# Lab notebook: a nanobody against a diguanylate cyclase

## The target and its site

The target is a diguanylate cyclase from Rhodospirillales, and the sequence shown may be only one domain of it. Enzymes of this family make cyclic di-GMP, a bacterial signaling molecule. The structures and binding effects described here are all computed; nothing has been measured.

Target sequence: MANQFRSEPVYNIGHVNEYALDRDSHPSGHHPHSPYPQNEPPHVPHSVADVASILGLPDAAITPAVLKAVTGLLSEADRLRWMESQNRRRQAYLEGLAERDPVVPALNRRGFIRELEALLSTGHGSGTLVLLHVAGIEHLRQIQGLAAGDGALRHVTAHLVGSLRTSDPVGLMGGSDFALLLSGTELTDARDKVRDVMERINQQPFYWQGDVHSFALFSGYHVLQPGENAESAIAAADRARRGLPG

The binder is a nanobody, numbered sequentially along the chain shown.

Starting binder sequence: QVQLQESGGGLVQAGGSLRLSCTTSGLTSSIQLLSWFRQAPGEEREFVGAIMVAGGFTDYADSVKGRFTISRDNAKNTFYLQMNSLKTEDTAVYYCAAAKRLYIGGLEDVDYWGQGTQVTVSS

Folding the sequences together gives this model.
């Protein structure tokens, strides 16, 4: 009889828990002081009186066979609730992996697009989208290896995150291209802020194994427009970055 | 005074190659970035690639990676754009540029521009 926890659906349907099949089991008692997800399944005692109360029967009608069957069902219900809790934790962990970059403390492309879509969907969302290309990281990766390139990405990310508001999403869009969403920020202010960050990065060299590395930075800007979608906004910022803001 | 002059533009068939030159004079030690830009009719000027003065590192726009190469000849005060596997979309006026900072976020961040040279790629 498999009671393995290998297949785990995800549900948000109120207060239920973990694994089973069901109808051909026999009864036991269970009472509703809420189950609680922990490192192991919740433990709920079952008595003849509890089973009798659940079934609406006198205690004397609760045979050992009935008690065993209901206890089995209640244990399996508890197990299912525990597994659903574990599945929700696993789902949240997997969603975090799906939307955050594995190397730097920033969103990945999917996570950044979701944040941008959220702002645009409010109907009154305003701000400036920034694409920032960091030149020199691929060369560093080729000469001194993957760890050096990752260190450079972390160095740049630390300056971006440290210079922006916590409410401003930062994403690594792939390679060495970053995206910034400066909500409620006009073009002139966005340019000034990003220029200050780029200047700071230029003045704070990246050190790796005793060597000093500098990077060239290229930014492009797009003021969010009413009714546009995230894909078109990113394309516009990317075109501006390739052609310079203007 | 820093001056930049492009040369080597012209007409070439798709799939062909062309090398642009940018002769520099008066470069100061404050120049950190030498770069190429291009501008197609009716479009904004766009980044093509750059070479960092210190270390000679290069990087390129995605649209030209693997096809275009930037190099320098310090003895001749010249840097080059070698363009291979040219496409009709590469038709543009090409500009060389110099900057005192290792960043460009707008045209105002380029300190010196060349005059431009036309490249036309025919189908």
């Amino acid at each position: 009889m498999a009671n393995q926890f290998r297949s785990e659906p995800v549900y948000n349907i109120g207060h239920v828990n973990e694994y089973a099949l069901d109808r051909d089991s026999h009864p036991s008692g269970h009472h509703p002081h809420s189950p609680y997800p922990q490192n192991e399944p919740p433990h709920v005692p079952h008595s003849v009186a509890d089973v009798a109360s659940i079934l609406g029967l006198p205690d004397a009608a609760i045979t050992p066979a009935v008690l065993k069957a209901v206890t089995g069902l209640l244990s399996e219900a508890d197990r299912l609730r525990w597994m659903e809790s574990q599945n929700r934790r696993r789902q949240a962990y997997l969603e975090g992996l799906a939307e955050r970059d594995p190397v730097v403390p920033a969103l990945n492309r999917r996570g950044f697009i979701r944040e941008l879509e959220a702002l645009l969907s409010t109907g009154h969302g305003s701000g400036t989208l920034v694409l920032l290309h960091v030149a020199g990281i691929e060369h560093l990766r080729q000469i001194q290896g993957l760890a050096a390139g990752d260190g450079a990405l972390r160095h740049v990310t630390a300056h971006l995150v440290g210079s922006l508001r916590t409410s401003d999403p930062v994403g690594l869009m792939g390679g060495s291209d970053f995206a910034l969403l400066l909500s409620g920020t006009e073009l002139t202010d966005a340019r000034d802020k990003v220029r200050d960050v780029m200047e700071r990065i230029n003045q704070q060299p990246f050190y790796w194994q005793g060597d000093v590395h500098s990077f060239a930075l290229f930014s492009g800007y797009h003021v969010l427009q009413p009714g546009e979608n995230a894909e078109s906004a990113i394309a516009a910022a990317d075109r501006a970055r390739r052609g310079l803001p203007g | 005074q820093v001056q930049l002059q492009e040369s080597g533009g012209g007409l070439v068939q798709a799939g062909g190659s062309l090398r642009l030159s940018c002769t520099t004079s008066g470069l100061t030690s404050s120049i950190q970035l030498l770069s190429w830009f291009r501008q197609a009719p009716g479009e904004e000027r766009e980044f093509v690639g750059a070479i960092m003065v210190a270390g000679g590192f290069t990087d390129y726009a995605d649209s030209v990676k693997g096809r275009f190469t930037i190099s320098r000849d310090n003895a001749k005060n010249t840097f080059y754009l070698q363009m291979n596997s040219l496409k009709t979309e590469d038709t543009a006026v090409y500009y060389c540029a110099a900057a005192k900072r290792l960043y460009i976020g707008g045209l105002e961040d380029v300190d010196y521009w060349g005059q431009g040279t036309q490249v036309t790629v025919s189908s």

The site on the target combines a strand, A216 to Y221, with helix residues such as R195, M198, E199 and N202. H133 and A135 lie on a neighboring strand, with G136 and H139 close by. The surface is mixed: F218 and A216 are greasy, R195 is positive and E199 is negative.

In the starting model, binder CDR3 runs along the target strand, with backbone hydrogen bonds from L102 and I104 to L217 and from I104 to S219. Binder Y103 lies over the helix, while R101 pairs with E199 and E108 with R195. In CDR2, F57 rests on G136 and H139, and D59 hydrogen-bonds to H133. L33 of CDR1 and F47 of the framework both meet F218.

## CDR3 along the helix and strand

Trial 1 makes two swaps in CDR3, G105P and E108K. After G105P and E108K, the predicted affinity for the target is much lower, and the starting design remains the best design so far. G105 only grazes the target, near M198 and Y221, whereas E108 forms a salt bridge with R195. The variant gives no reliable model of the complex, so its new contacts can't be read. Lysine probably suits position 108 poorly, since it would set a positive charge near the positive R195.

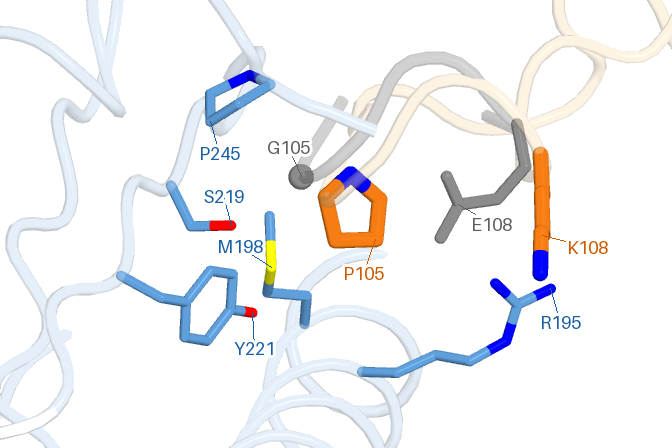
Close-up of G105P and E108K near target residues R195, M198, S219, Y221 and P245, with the old side chains gray, the new ones orange and the target blue. Throughout, dashed lines are the polar contacts of just the one model drawn; only those that persist from model to model count as bonds in the text.

Trial 2 swaps two CDR3 neighbors of Y103: L102V and I104F. Together they likely disfavor complex formation, and the best design so far is unchanged. V102 touches N202, F215 and A216 but loses the backbone hydrogen bond that L102 makes to N202. F104 keeps the backbone pairing with L217 and S219 and its place on F218, but gives up L244. The lost bond to N202 may contribute; the two swaps can't be separated.

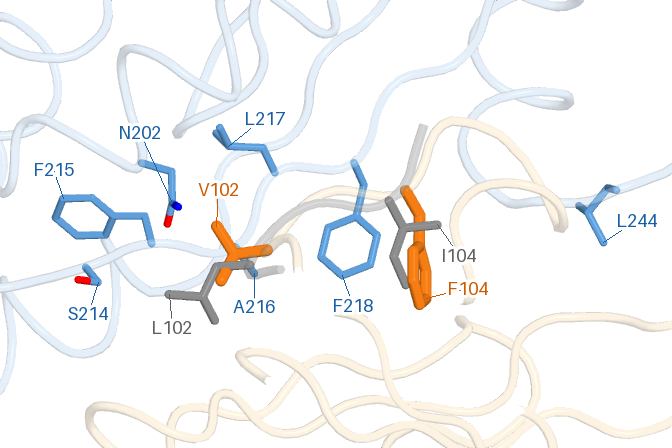
Close-up of L102V and I104F beside target residues N202, F215, A216, L217, F218 and L244.

## CDR2 and the charged ends of CDR3

Trial 3 combines M52I in CDR2 with E108D in CDR3. When both are introduced, the complex with the target is predicted to be tighter, and this variant becomes the best design so far. M52 makes only passing contact with S214, F215 and A216, while I52 settles against F215 and A216. D108 keeps the salt bridge to R195. The firmer greasy contact at position 52 is a plausible reason, though E108D came along with it.

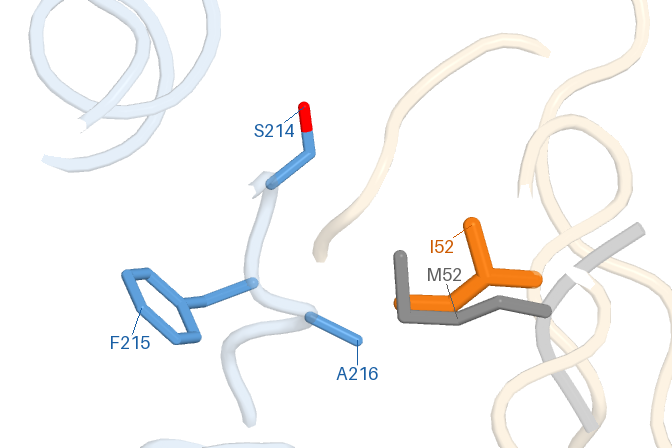
Close-up of M52I beside target residues S214, F215 and A216.

Trial 4 pairs D59S in CDR2 with R101T in CDR3. The predicted consequence for complex formation is a loss, so the trial 3 design stays in place. D59 had bonded to H133 and rested on A135; S59 touches F218 instead. R101 had a salt bridge with E199, and T101 merely brushes N202. The hydrogen bonds from L102 to N202 and from Y103 to E199 disappear too. Since threonine carries no charge to pair with E199, the lost salt bridge probably hurts, but D59S may matter as much.

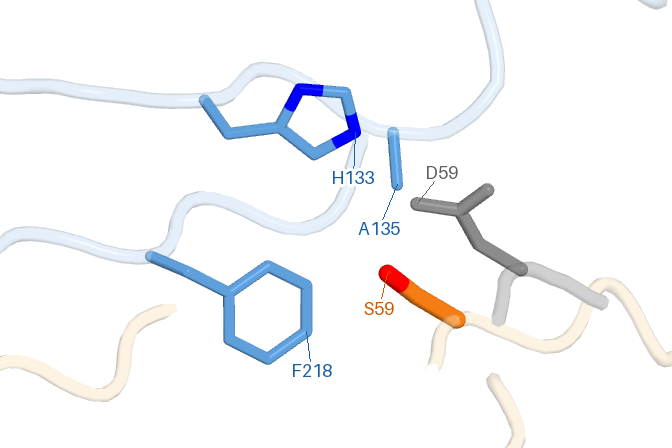
Close-up of D59S beside target residues H133, A135 and F218.

Trial 5 joins F57T in CDR2 to L102V in CDR3. For this variant, the interface with the target is predicted to bind worse, and the best design so far stands. T57 keeps G136 but loses the A135 and H139 contacts of F57. V102 again gains side-chain contacts, with N202, F215 and A216, and again lacks the backbone bond to N202. I104 picks up L244, while G105 loses a backbone bond to R191. Threonine's smaller side chain likely explains the reduced contact at 57, but the trial can't say which swap costs more.

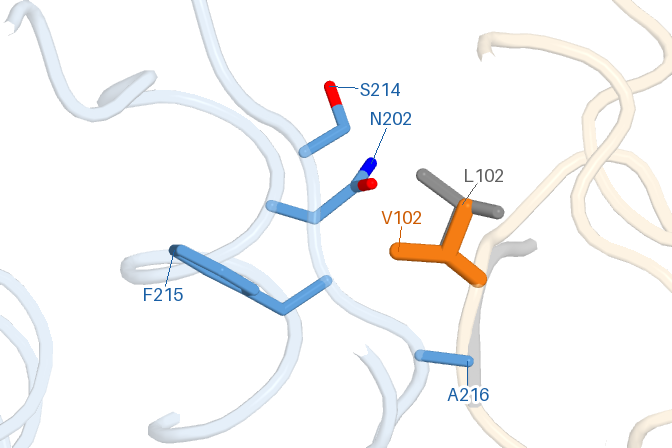
Close-up of L102V beside target residues N202, S214, F215 and A216.

## Where CDR1, CDR2 and CDR3 meet

Trial 6 introduces L33N in CDR1 and D59L in CDR2. Predicted binding by this variant trails that of the running best by a wide margin, and neither swap is carried forward. In the best design so far, L33 sits on F218, and D59 bonds to H133 and rests on A135. No trustworthy arrangement emerges for the variant. Both swaps probably mismatch their surroundings: asparagine brings polarity to greasy F218, and leucine can't replace aspartate's hydrogen bond to H133.

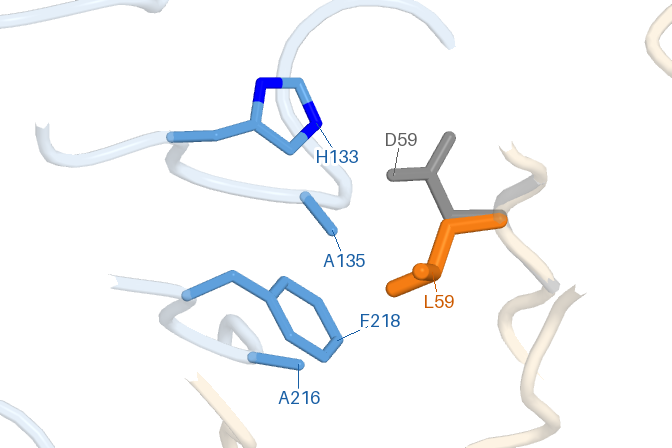
Close-up of D59L, laid onto the earlier design's pose, near target residues H133, A135, A216 and F218.

Trial 7 changes two adjacent CDR3 residues, L102I and Y103R. After these swaps, the affinity for the target is predicted to be far lower, and the best design so far holds. Y103 had covered R195, M198, E199 and L217 and hydrogen-bonded to E199. The model of the variant is too uncertain to show what replaces those contacts. Arginine could pair with E199, but it also places positive charge by R195 and gives up the aromatic ring, which may be the larger cost.

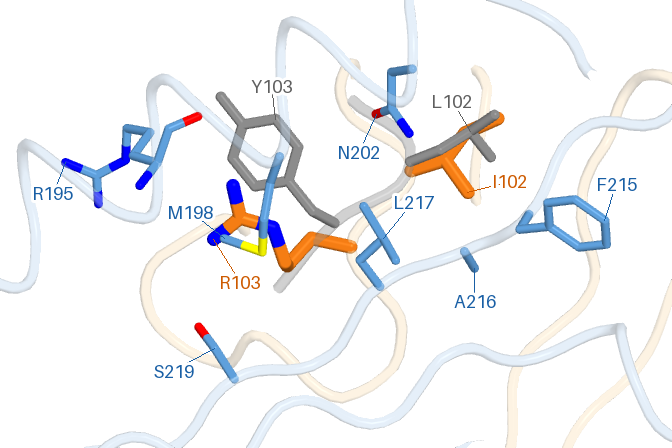
Close-up of L102I and Y103R, laid onto the earlier design's pose, near target residues R195, M198, N202, A216 and L217.

Trial 8 brings in F57A in CDR2 and A99L in CDR3. The pair likely favors complex formation, and the variant becomes the best design so far. A57 keeps H139 but drops the A135 and G136 contacts of F57. Position 99 has no lasting contact with the target before or after. L102 now also rests on N202. These contacts don't explain the gain, and either swap could be responsible.

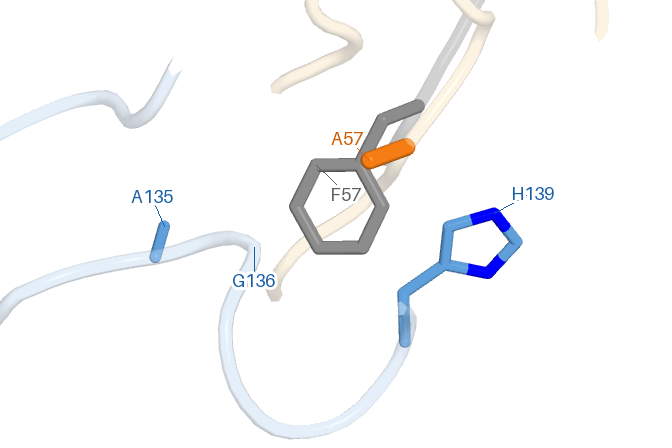
Close-up of F57A beside target residues A135, G136 and H139.

## The core of CDR3 and its CDR2 neighbor

Trial 9 places L102F and I104P in CDR3. When they are introduced, the complex is predicted to be much weaker, and the trial 8 design is kept. L102 and I104 both make backbone hydrogen bonds to the target strand, and I104 also covers F218. The variant yields no dependable complex. Proline lacks the backbone N–H that other residues have, so I104P may well disturb the strand pairing; the share due to L102F is unknown.

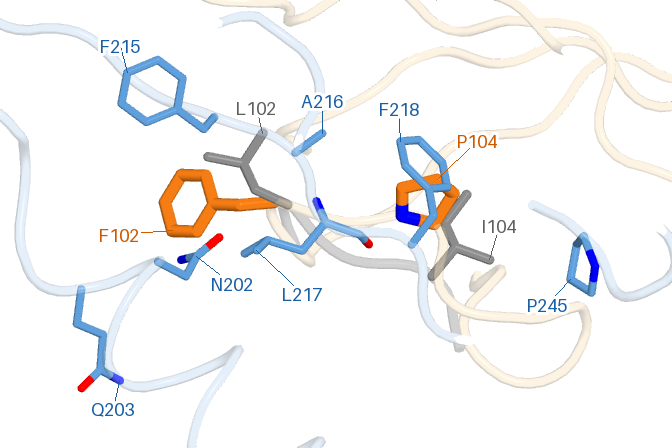
Close-up of L102F and I104P, laid onto the earlier design's pose, near target residues N202, F215, A216, L217 and F218.

Trial 10 puts threonine at two places, with I52T in CDR2 and G105T in CDR3. The predicted consequence for complex formation is a large loss, and the best design so far does not change. I52 had lain against S214, F215 and A216; T52 just skims A216. T105 gains a hydrogen bond to R195 and contact with M198, yet these don't rescue the variant. A57 also loses H139. Threonine is smaller and more polar than isoleucine, which probably suits the greasy patch less well.

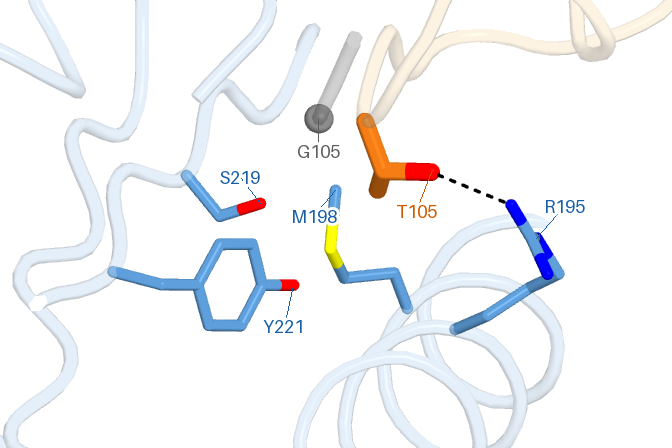
Close-up of G105T beside target residues R195, M198, S219 and Y221.

Trial 11 sets I52W in CDR2 beside L102Q in CDR3. For this variant, the interface is predicted to bind far worse, and both swaps are dropped. I52 and L102 share the area around A216, and L102 also bonds through its backbone to N202 and L217. The variant's contacts can't be modeled with any confidence. Tryptophan may be too bulky for position 52, but glutamine's polarity at 102 could be just as harmful.

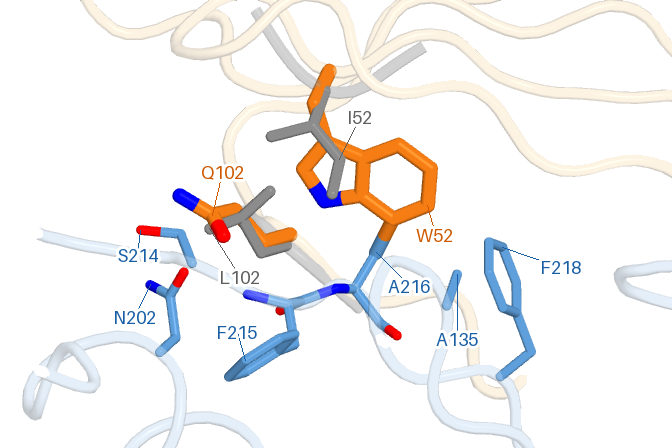
Close-up of L102Q and I52W near target residues N202, S214, F215, A216 and F218.

Trial 12 trims CDR1 with L33G and adds a small polar group to CDR3 with G105S. Predicted binding trails that of the running best, which stays as it was. L33 only skims A216 by this stage, and G33 has no lasting contact. S105 rests on Y221. L102 trades N202 for F215, and Y103 adds N202. With contacts both won and lost, the interface gives no clear reason for the result.

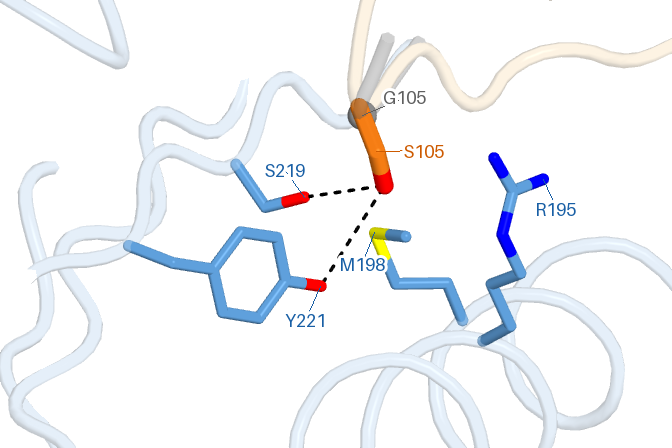
Close-up of G105S beside target residues R195, M198, S219 and Y221.

Trial 13 returns to the CDR3 core with L102I and I104Y. After these swaps, the predicted affinity is lower, and the best design so far remains. I102 touches N202, S214, F215 and A216 but lacks the backbone bond to N202. Y104 preserves the backbone bonds to L217 and S219 and the contact with F218. The missing N202 bond is the one visible loss, so it may contribute.

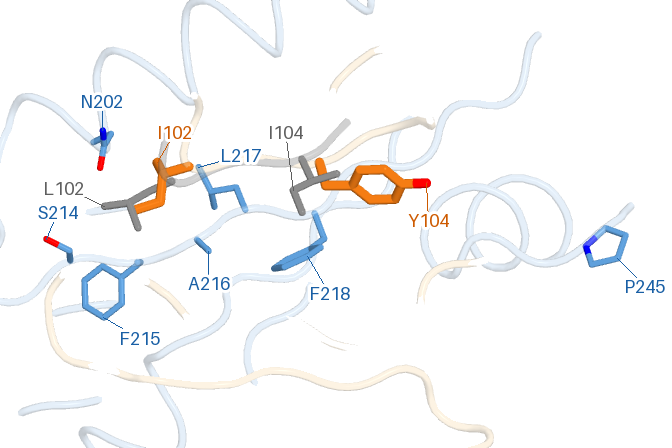
Close-up of L102I and I104Y beside target residues N202, F215, A216, L217 and F218.

Trial 14 changes CDR1 with Q32H and CDR3 with Y103K. The two swaps likely disfavor complex formation strongly, and neither is retained. Q32 has only a light touch on N202, while Y103 covers M198, E199 and L217 and hydrogen-bonds to E199. The modeled complex is too unsure to interpret. As with arginine, lysine loses the aromatic ring and brings positive charge toward R195, a likely handicap.

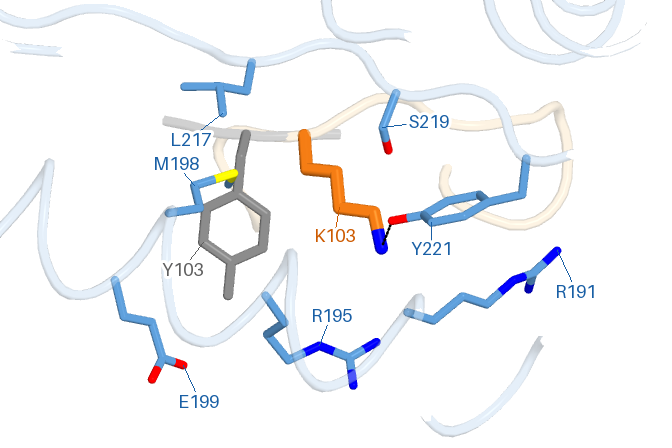
Close-up of Y103K near target residues R195, M198, E199 and L217.

## The outer edge of CDR2

Trial 15 adds side chains at two glycines, G55N in CDR2 and G106S in CDR3. When they are introduced, the complex is predicted to be tighter, and the variant becomes the best design so far. N55 lightly meets H139 and S214, where G55 had met only H139. S106 loses a faint contact with P245, and L102 gains F215. These changes are too small to account for the gain with any certainty.

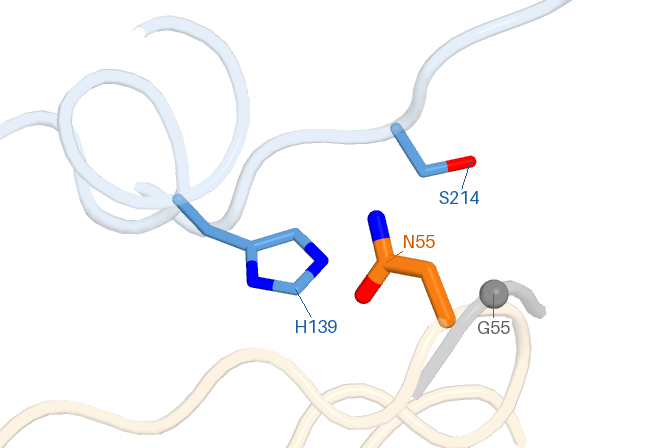
Close-up of G55N beside target residues H139 and S214.

Trial 16 swaps two CDR2 positions, A50M and D59T. The predicted consequence for complex formation is a loss, and the trial 15 design is kept. M50 adds A216 to its contact with F218. T59 retains A135 and gains F218 but loses the hydrogen bond to H133. Elsewhere, D62 lets go of R242 and L102 of F215. The larger greasy contact doesn't compensate, and the loss of aspartate's bond to H133 may be part of the reason.

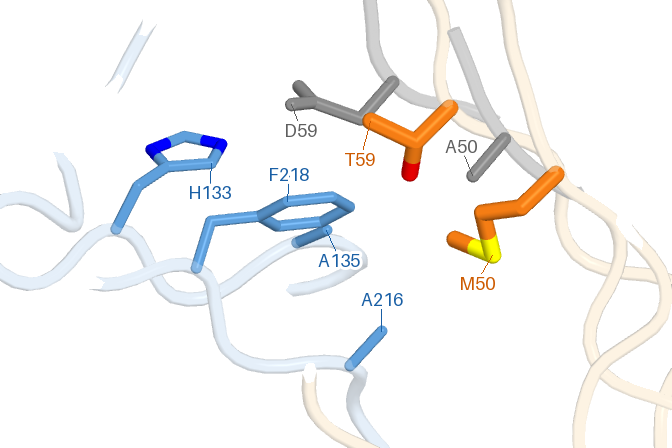
Close-up of D59T and A50M beside target residues H133, A135, A216 and F218.

## What this target wants from a binder

The overall best is the trial 15 design, which carries M52I, E108D, F57A, A99L, G55N and G106S. It is predicted to bind far better than the starting design.

Final binder sequence: QVQLQESGGGLVQAGGSLRLSCTTSGLTSSIQLLSWFRQAPGEEREFVGAIIVANGATDYADSVKGRFTISRDNAKNTFYLQMNSLKTEDTAVYYCAALKRLYIGSLDDVDYWGQGTQVTVSS

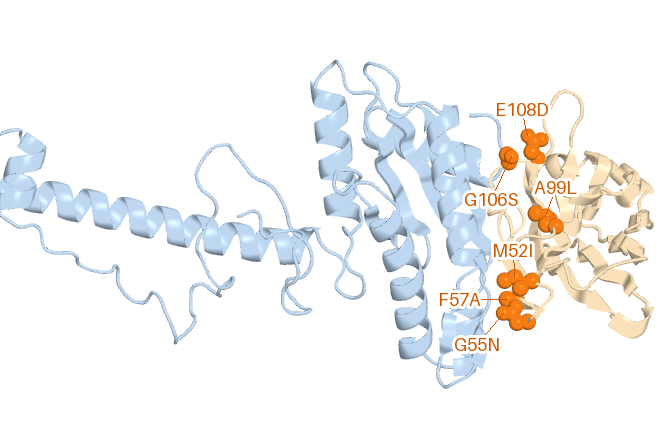
The whole final complex, with the target pale blue, the binder pale orange and the side chains that differ from the start shown as orange spheres.

The predictions favor a binder whose CDR3 pairs with the target strand at L217 and S219. They favor leucine at 102, where its backbone also bonds to N202: valine, isoleucine, phenylalanine and glutamine all came with losses, though always beside another swap. Isoleucine at 104 covers F218, and phenylalanine, tyrosine and proline there fared no better in company.

Position 103 calls for an aromatic side chain that can cover the helix and hydrogen-bond to E199, as tyrosine does. Arginine and lysine both accompanied large losses. At 108, a negative side chain suits R195, and lysine is best avoided.

In CDR2, position 52 favors a mid-sized greasy side chain against F215 and A216; threonine and tryptophan both came with large losses. Aspartate at 59 bonds to H133, and serine, threonine and leucine all appeared in weaker variants. Position 57 tolerates a small alanine, at least alongside A99L.

Glycine at 105 is the safer choice, since proline, threonine and serine all accompanied losses, even where they added contacts. That is the broader caution: more contact did not reliably mean stronger predicted binding. Because every trial changed two residues, these preferences are leads for single-swap tests, not settled rules.